# Mutating a minibinder against a NifU domain protein

The target is the NIF system FeS cluster assembly NifU C-terminal domain-containing protein from Planctomycetota.

Target sequence: MTEEPIERNTGSNELEVRVRDVLELMRPMIQEDDGDIEFVEVTDEGVVRIRFLGACVGCPSSSHTLHQGIERLLKERIKEVTGVEAEI

Starting binder sequence: SRPRRIIMETIEMVRQIEFDAVIARESEEAAALLNNLWKYLRKSERAKSKRDRRRYARIAISYMDKAEKALASKDLVRQIKDAKNVLKLAL

Structure prediction before any mutation:
């Protein structure tokens, strides 16, 4: 029962888990256009860095809308998140 | 073309509705209806004939009607109604 002693209150490790869990909610929408996202990191300032993969990289409307939607969702669910940056 | 631009605007509106539905924790049923709505809007956008474009747009409208009934958020219902009014301009 305790073989995986991940403490949910240990700061950045818990924050990364929560960020990854929230990002999973977005993946079905992104995969509708044969794209995906990859979590890169969350900084000490609360900035979440992600990378867009596949077809969604090249669509301007999709890229802007996805970035804005991901940022809104993360900030709504996770108070520590201050912003989202997509790696080029 | 003007109908394609109208359909593309509808697509953008629906993408925002999809994000807002996730944020609001709408049901899996509502999410699936929005996914099908997206699918048929994309088919309408990509159609090579006026007949197919209009046919797919009407199917998308039927999914908008279903989504209006499944969505719990009054704001999302209003947004779907707005998107439907826009899409009808392309028929």
């Amino acid at each position: 029962m305790t073989e995986e002693p991940i403490e949910r209150n240990t700061g950045s490790n818990e924050l990364e888990v929560r960020v990854r869990d929230v990002l999973e909610l977005m993946r079905p929408m992104i995969q509708e256009d044969d794209g995906d996202i990859e979590f890169v990191e969350v900084t000490d300032e609360g900035v979440v860095r992600i990378r867009f993969l596949g077809a969604c990289v090249g669509c301007p409307s999709s890229s802007h809308t996805l970035h804005q939607g991901i940022e809104r969702l993360l900030k709504e669910r996770i108070k520590e998140v201050t912003g989202v940056e997509a790696e080029i | 073309s003007r109908p394609r631009r109208i359909i593309m605007e509808t697509i953008e509106m629906v993408r925002q509705i999809e994000f807002d539905a996730v944020i609001a924790r709408e049901s899996e049923e509502a999410a699936a209806l929005l996914n099908n709505l997206w699918k048929y809007l994309r088919k309408s956008e990509r159609a090579k004939s006026k007949r197919d474009r209009r046919r797919y747009a009407r199917i998308a409208i039927s999914y908008m009607d279903k989504a209006e009934k499944a969505l719990a958020s009054k704001d999302l219902v209003r947004q779907i109604k707005d998107a439907k009014n826009v899409l009808k301009l392309a028929l």

However plausible they seem, all structures and binding effects described here are computed, not measured.

## 1. p.Asp20Tyr

Engineered into the starting binder, our initial reference, p.Asp20Tyr is predicted to loosen binding greatly. Asp20, on the binder's first helix, forms a salt bridge with target Arg72. Tyrosine replaces that charge with a bulky neutral ring, which may explain the loss, though the mutant cannot be placed reliably on the target.

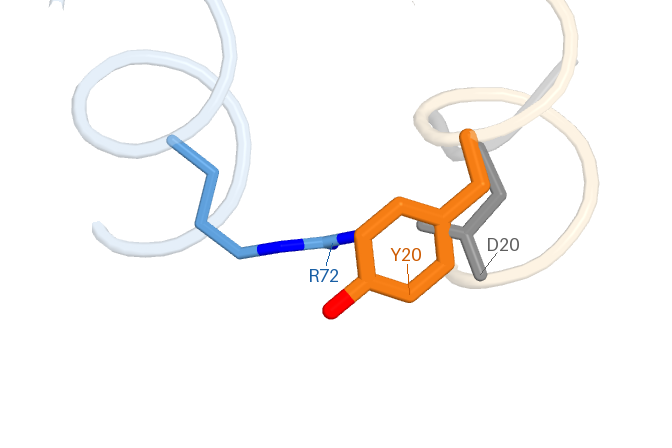
The p.Asp20Tyr mutant overlaid on the reference pose near target Arg72, with the old side chain gray, the new one orange and target residues blue. These views use one predicted model apiece and draw its polar contacts as dashes; a bond that most other predictions lack is treated as absent in the text.

## 2. p.Glu18Ile

The binder bearing p.Glu18Ile is predicted to engage the target more tightly than the reference does. Glu18, on the first helix, lies against target Met29 but also near the negative charge of target Glu32. Isoleucine keeps the methionine contact and probably relieves the repulsion. Nearby contacts shift too: the backbone of target Met29 now hydrogen-bonds to binder Trp38 instead of binder Arg15. This mutant becomes the reference.

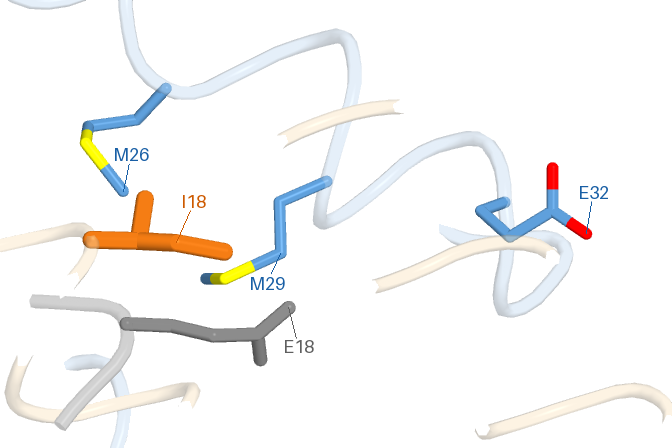
The p.Glu18Ile mutation with target Met26, Met29 and Glu32.

## 3. p.Phe19Trp

Carrying p.Phe19Trp, the modelled complex appears far less stable than the reference. Binder Phe19 nestles among target Met26, Met29, Gly69, Ile70 and Leu73, a hydrophobic patch formed by helices. The mutant has no dependable pose, and the larger indole may simply not fit there.

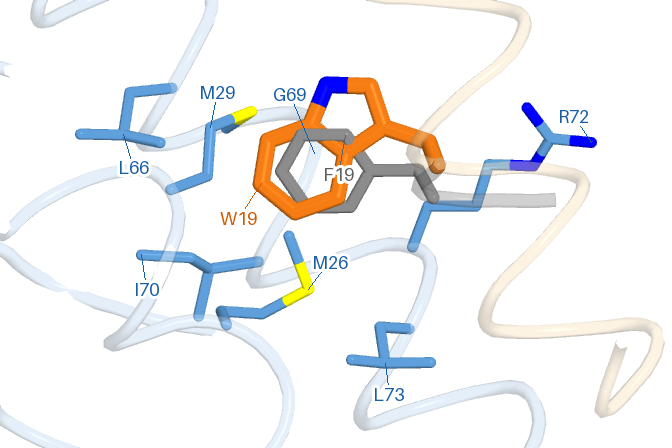
The p.Phe19Trp mutation with target Met26, Met29, Leu66, Gly69, Ile70, Arg72 and Leu73.

## 4. p.Arg25Gln

The loop mutation p.Arg25Gln in the binder is predicted to weaken binding. Binder Arg25 rests against target Arg77, although both are positive. Glutamine keeps the contact and removes the like charge, which would ordinarily seem helpful, so the contacts do not explain this result.

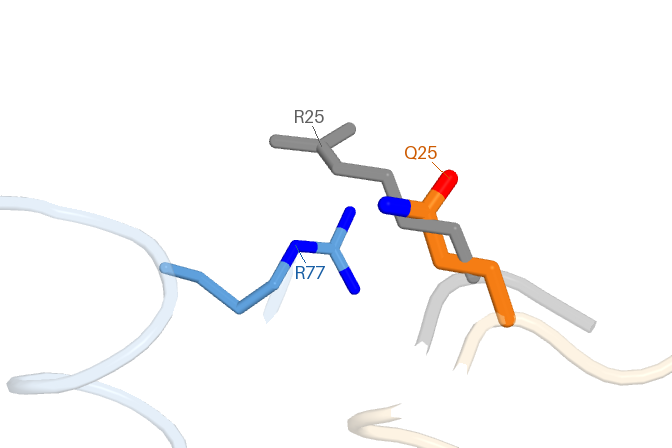
The p.Arg25Gln mutation beside target Arg77.

## 5. p.Lys39Glu

As for p.Lys39Glu, the binder is expected to end up binding far worse. Lys39, on its second helix, touches target Glu32. The mutant's placement is uncertain, but reversing the charge would set one carboxylate beside another, a likely source of repulsion.

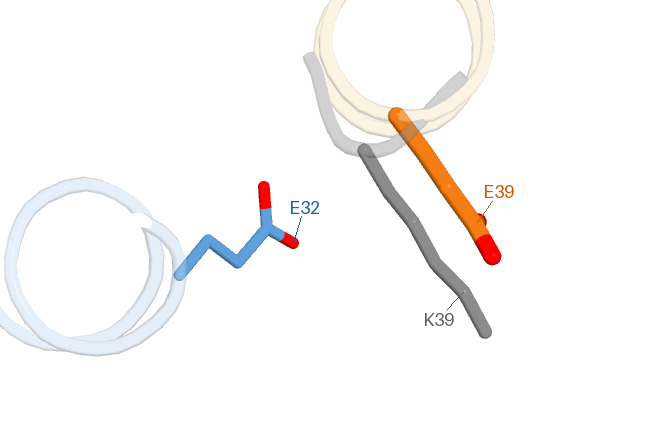
The p.Lys39Glu mutation beside target Glu32.

## 6. p.Ile23Val

Introduced into the reference, p.Ile23Val sharply loosens predicted binding. Ile23, late in the binder's first helix, fits against target Arg72, Leu73 and Glu76. Valine is only one carbon smaller, yet no convincing bound arrangement emerges, suggesting that isoleucine's full reach matters.

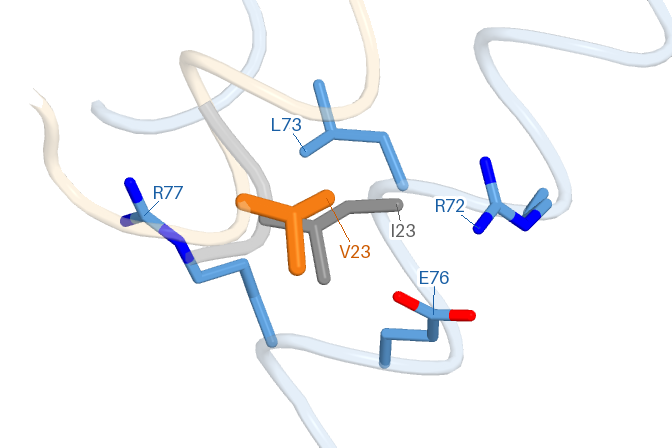
The p.Ile23Val mutation with target Arg72, Leu73, Glu76 and Arg77.

## 7. p.Ile23Leu

The binder bearing p.Ile23Leu is modelled as holding the target less tightly than the reference does. Leucine retains isoleucine's contacts with target Leu73 and Glu76 but loses Arg72. Keeping the hydrophobic volume may be why it suffers less than valine, while its different branching seems to spoil the fit.

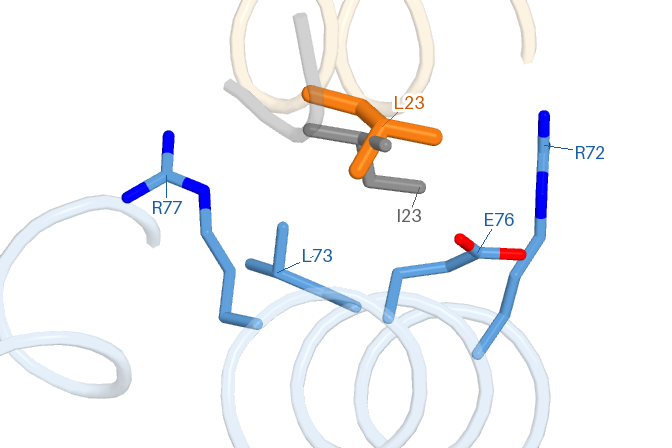
The p.Ile23Leu mutation with target Arg72, Leu73, Glu76 and Arg77.

## 8. p.Arg46Glu

With p.Arg46Glu, the computed complex appears much less stable than the reference. Arg46, on the binder's second helix, forms a salt bridge with target Asp33. Glutamate would turn that attraction into repulsion, a plausible reason why the mutant has no well-defined pose.

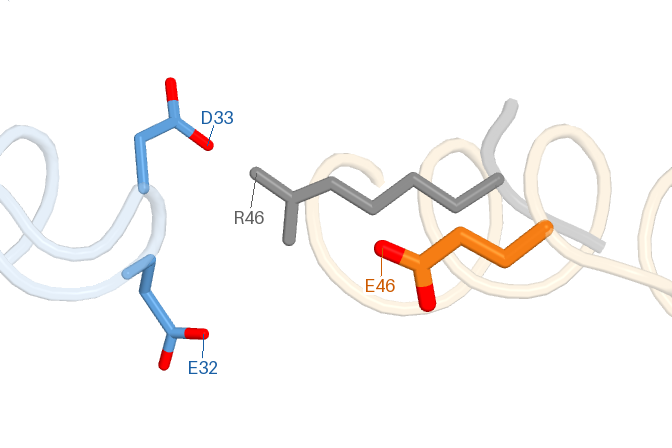
The p.Arg46Glu mutation with target Glu32 and Asp33.

## 9. p.Arg46Asp

The charge reversal p.Arg46Asp in the binder greatly weakens predicted binding. Aspartate also gives up the bridge to target Asp33, and the pose is again unreliable. Since both acids fare badly, charge looks more important here than the difference in their lengths.

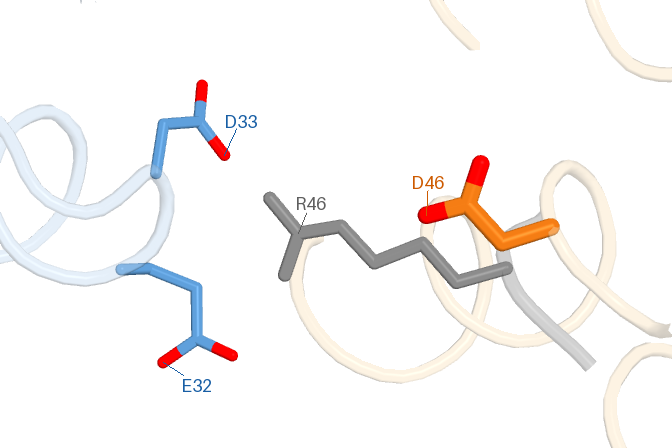
The p.Arg46Asp mutation with target Glu32 and Asp33.

## 10. p.Ile23Glu

With p.Ile23Glu, the binder ends up with far poorer predicted binding. Glutamate might in principle pair with target Arg72, but no trustworthy pose supports this. Isoleucine also covers target Leu73 and touches Glu76, and a carboxylate probably suits neither neighbour.

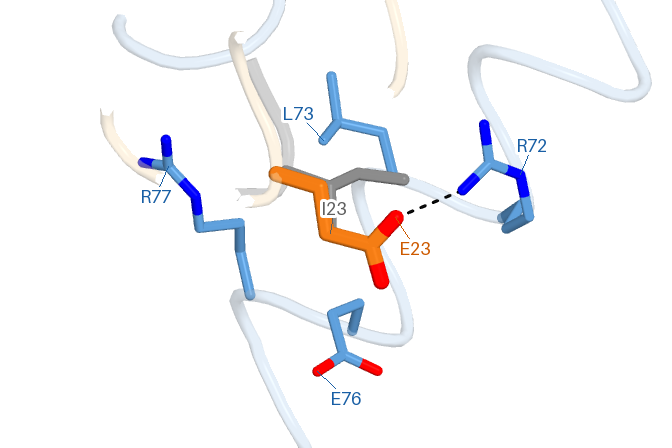
The p.Ile23Glu mutation with target Arg72, Leu73, Glu76 and Arg77.

## 11. p.Val22Ala

Engineered into the reference, p.Val22Ala is predicted to tighten binding greatly. Val22, on the binder's first helix, touches target Leu25, Met26 and Leu73, and its backbone hydrogen-bonds to target Arg77. Alanine keeps only the Leu73 contact and the hydrogen bond.

The gains appear on the binder's second helix, where Asn35 meets target Pro28, Arg42 meets target Glu32, and Arg46 adds a salt bridge to that same glutamate. A smaller side chain may let the whole binder settle more favorably. This mutant, which retains Ile18, becomes the reference.

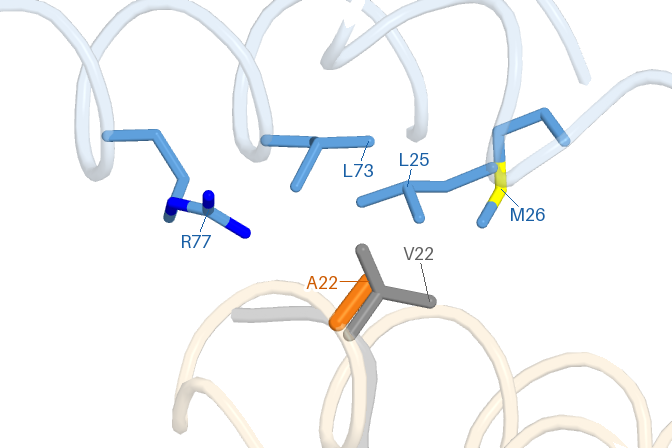
The p.Val22Ala mutation with target Leu25, Met26, Leu73 and Arg77.

## 12. p.Met8Glu

The binder bearing p.Met8Glu is expected to engage the target about as tightly as the reference does. Met8, on the first helix, only grazes Pro60 in a target loop, and glutamate makes no lasting contact. The position seems peripheral, and the mutation is not kept.

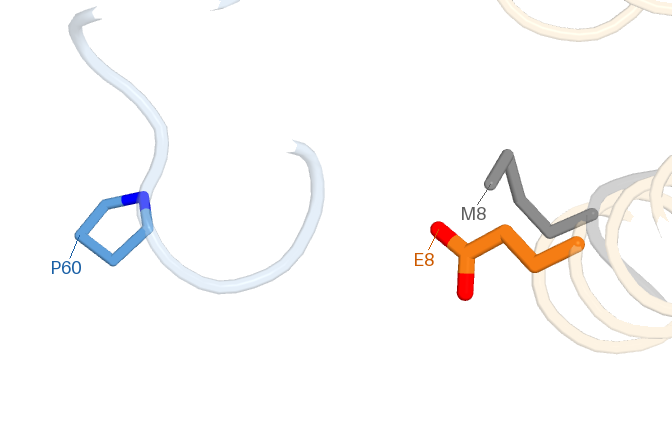
The p.Met8Glu mutation near target Pro60.

## 13. p.Arg15Thr

Carrying p.Arg15Thr, the modelled complex appears far less stable than the reference. Arg15, on the binder's first helix, lies along target Met29, Ser61 and Thr65 and hydrogen-bonds to Ser61. Threonine still touches Met29 and Thr65 but seems too short to reach the serine. The second-helix contacts that arrived with binder Ala22 also disappear.

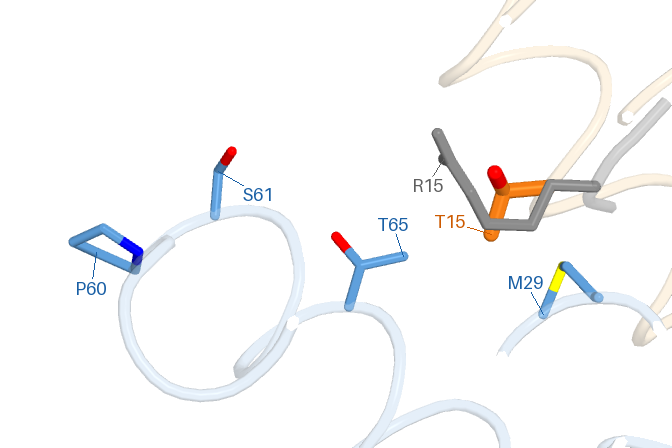
The p.Arg15Thr mutation with target Met29, Pro60, Ser61 and Thr65.

## 14. p.Trp38Phe

The aromatic swap p.Trp38Phe in the binder leaves predicted binding about as it is. Trp38, on the second helix, contacts target Met29 and Glu32 and donates a hydrogen bond to the Met29 backbone. Phenylalanine cannot make that bond, but it covers the same residues plus target Asp33, while nearby salt bridges rearrange. The hydrogen bond thus appears dispensable or compensated. The reference keeps tryptophan.

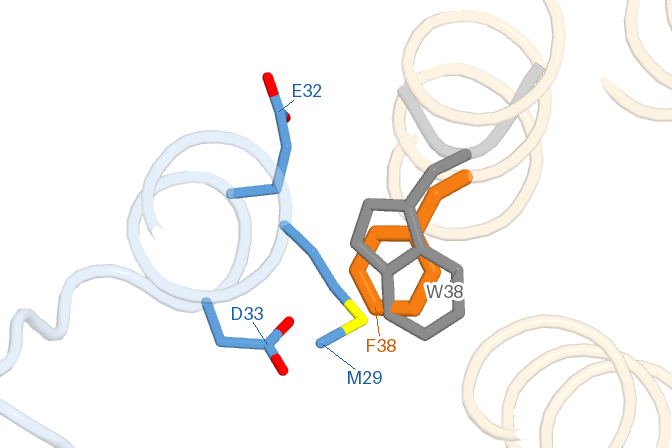
The p.Trp38Phe mutation with target Met29, Glu32 and Asp33.

## 15. p.Ile23Gln

As for p.Ile23Gln, the binder is predicted to bind much worse. Isoleucine's contacts with target Arg72, Leu73 and Glu76 give way to an uncertain pose. Glutamine is neutral, so charge alone is unlikely to explain the glutamate result. The site seems to need a nonpolar side chain of a particular shape.

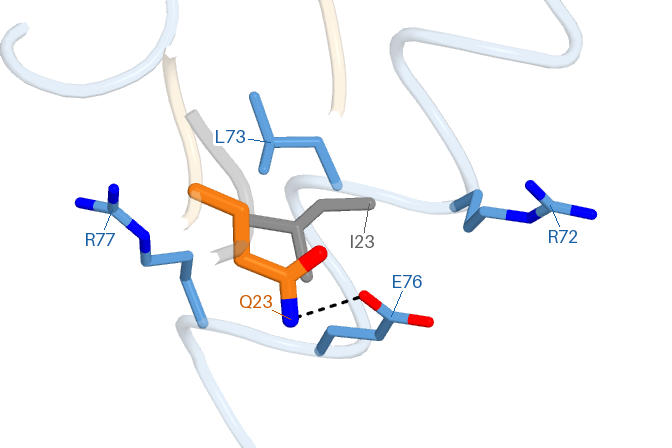
The p.Ile23Gln mutation with target Arg72, Leu73, Glu76 and Arg77.

## 16. p.Ala22Leu

Built into the reference, p.Ala22Leu greatly loosens computed binding. Leucine keeps alanine's interactions with target Leu73 and Arg77 and also reaches target Leu25. However, binder Phe19 loses target Leu73, and binder Asn35 loses target Pro28. As with valine, extra bulk here may prop the surfaces apart.

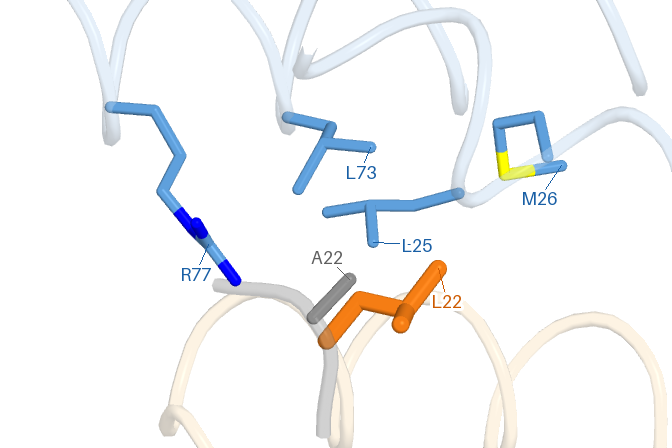
The p.Ala22Leu mutation with target Leu25, Met26, Leu73 and Arg77.

## 17. p.Asp20Glu

The binder bearing p.Asp20Glu is predicted to hold the target about as tightly as the reference does. Either acid forms the salt bridge with target Arg72. Taken with the tyrosine mutant, this suggests that the charge matters while the length has some leeway. Aspartate stays in the reference.

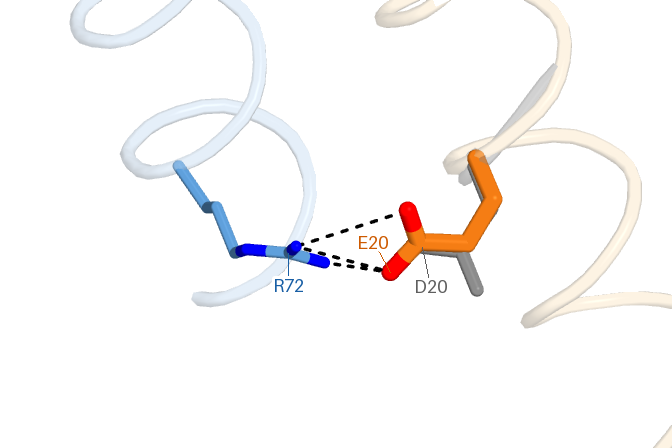
The p.Asp20Glu mutation beside target Arg72.

## 18. p.Asn35Trp

With p.Asn35Trp, the computed complex appears far less stable than the reference. Asn35, on the binder's second helix, touches target Pro28, whereas tryptophan spreads over target Leu25, Met26 and Met29 as well. Meanwhile binder Phe19 loses contact with target Leu73, so the large ring may gain its surface at the expense of the central fit.

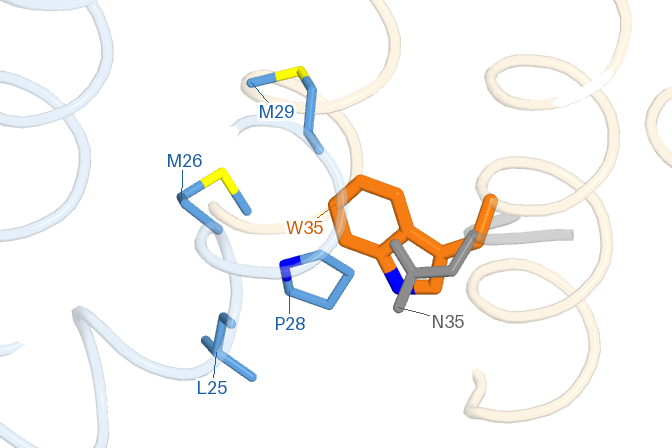
The p.Asn35Trp mutation with target Leu25, Met26, Pro28 and Met29.

## 19. p.Ser44Ala

The second-helix mutation p.Ser44Ala in the binder leaves expected binding essentially unchanged. Neither serine nor alanine touches the target consistently, so the hydroxyl probably contributes little to the interface. Binder Arg42 gains some packing against target Asp33, without evident benefit, and the mutation is not carried forward.

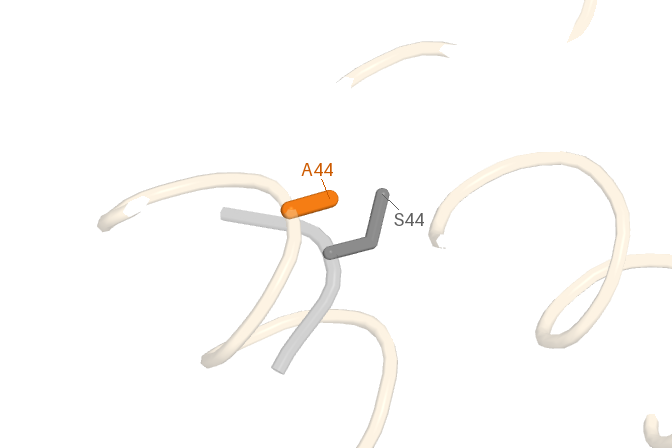
The p.Ser44Ala mutation, with no target residue near enough to be drawn.

## What the predictions favor

The best design overall carries p.Glu18Ile and p.Val22Ala. It is predicted to bind far better than the starting binder, and its interface is modelled with confidence.

Final binder sequence: SRPRRIIMETIEMVRQIIFDAAIARESEEAAALLNNLWKYLRKSERAKSKRDRRRYARIAISYMDKAEKALASKDLVRQIKDAKNVLKLAL

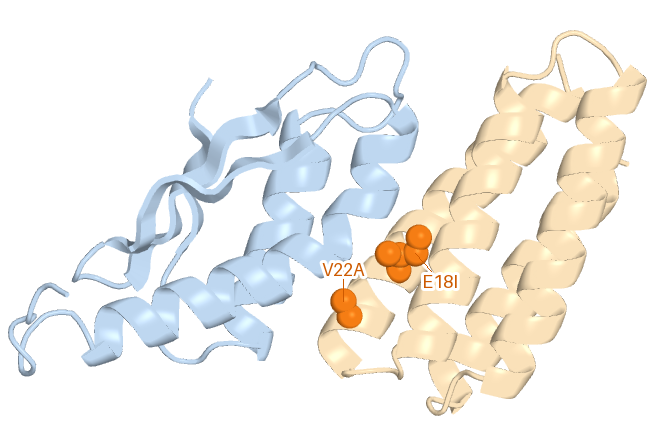
The whole final complex, with the target pale blue, the binder pale orange and the side chains that differ from the start as orange spheres.

The predictions favor a closely fitted hydrophobic core on the binder's first helix, facing the target surface around Met26, Met29 and Leu73. In the binder, that means isoleucine rather than glutamate at 18, phenylalanine rather than tryptophan at 19, a small alanine at 22, and isoleucine at 23, where even valine and leucine fall short.

Around this core, they favor a binder with a long arginine at 15 to reach target Ser61, and either acid at 20 to pair with target Arg72. Arginine is preferred to glutamine at binder position 25, for unclear reasons. On the second helix, either tryptophan or phenylalanine serves at 38, while positive side chains at 39 and 46, along with the untested Arg42, complement target Glu32 and Asp33.

The changes to avoid in the binder are acids facing that acidic patch, polar residues at 23, and added bulk at 19, 22 or 35. In these models, a side chain that touches more of the target can still leave the interface as a whole worse off.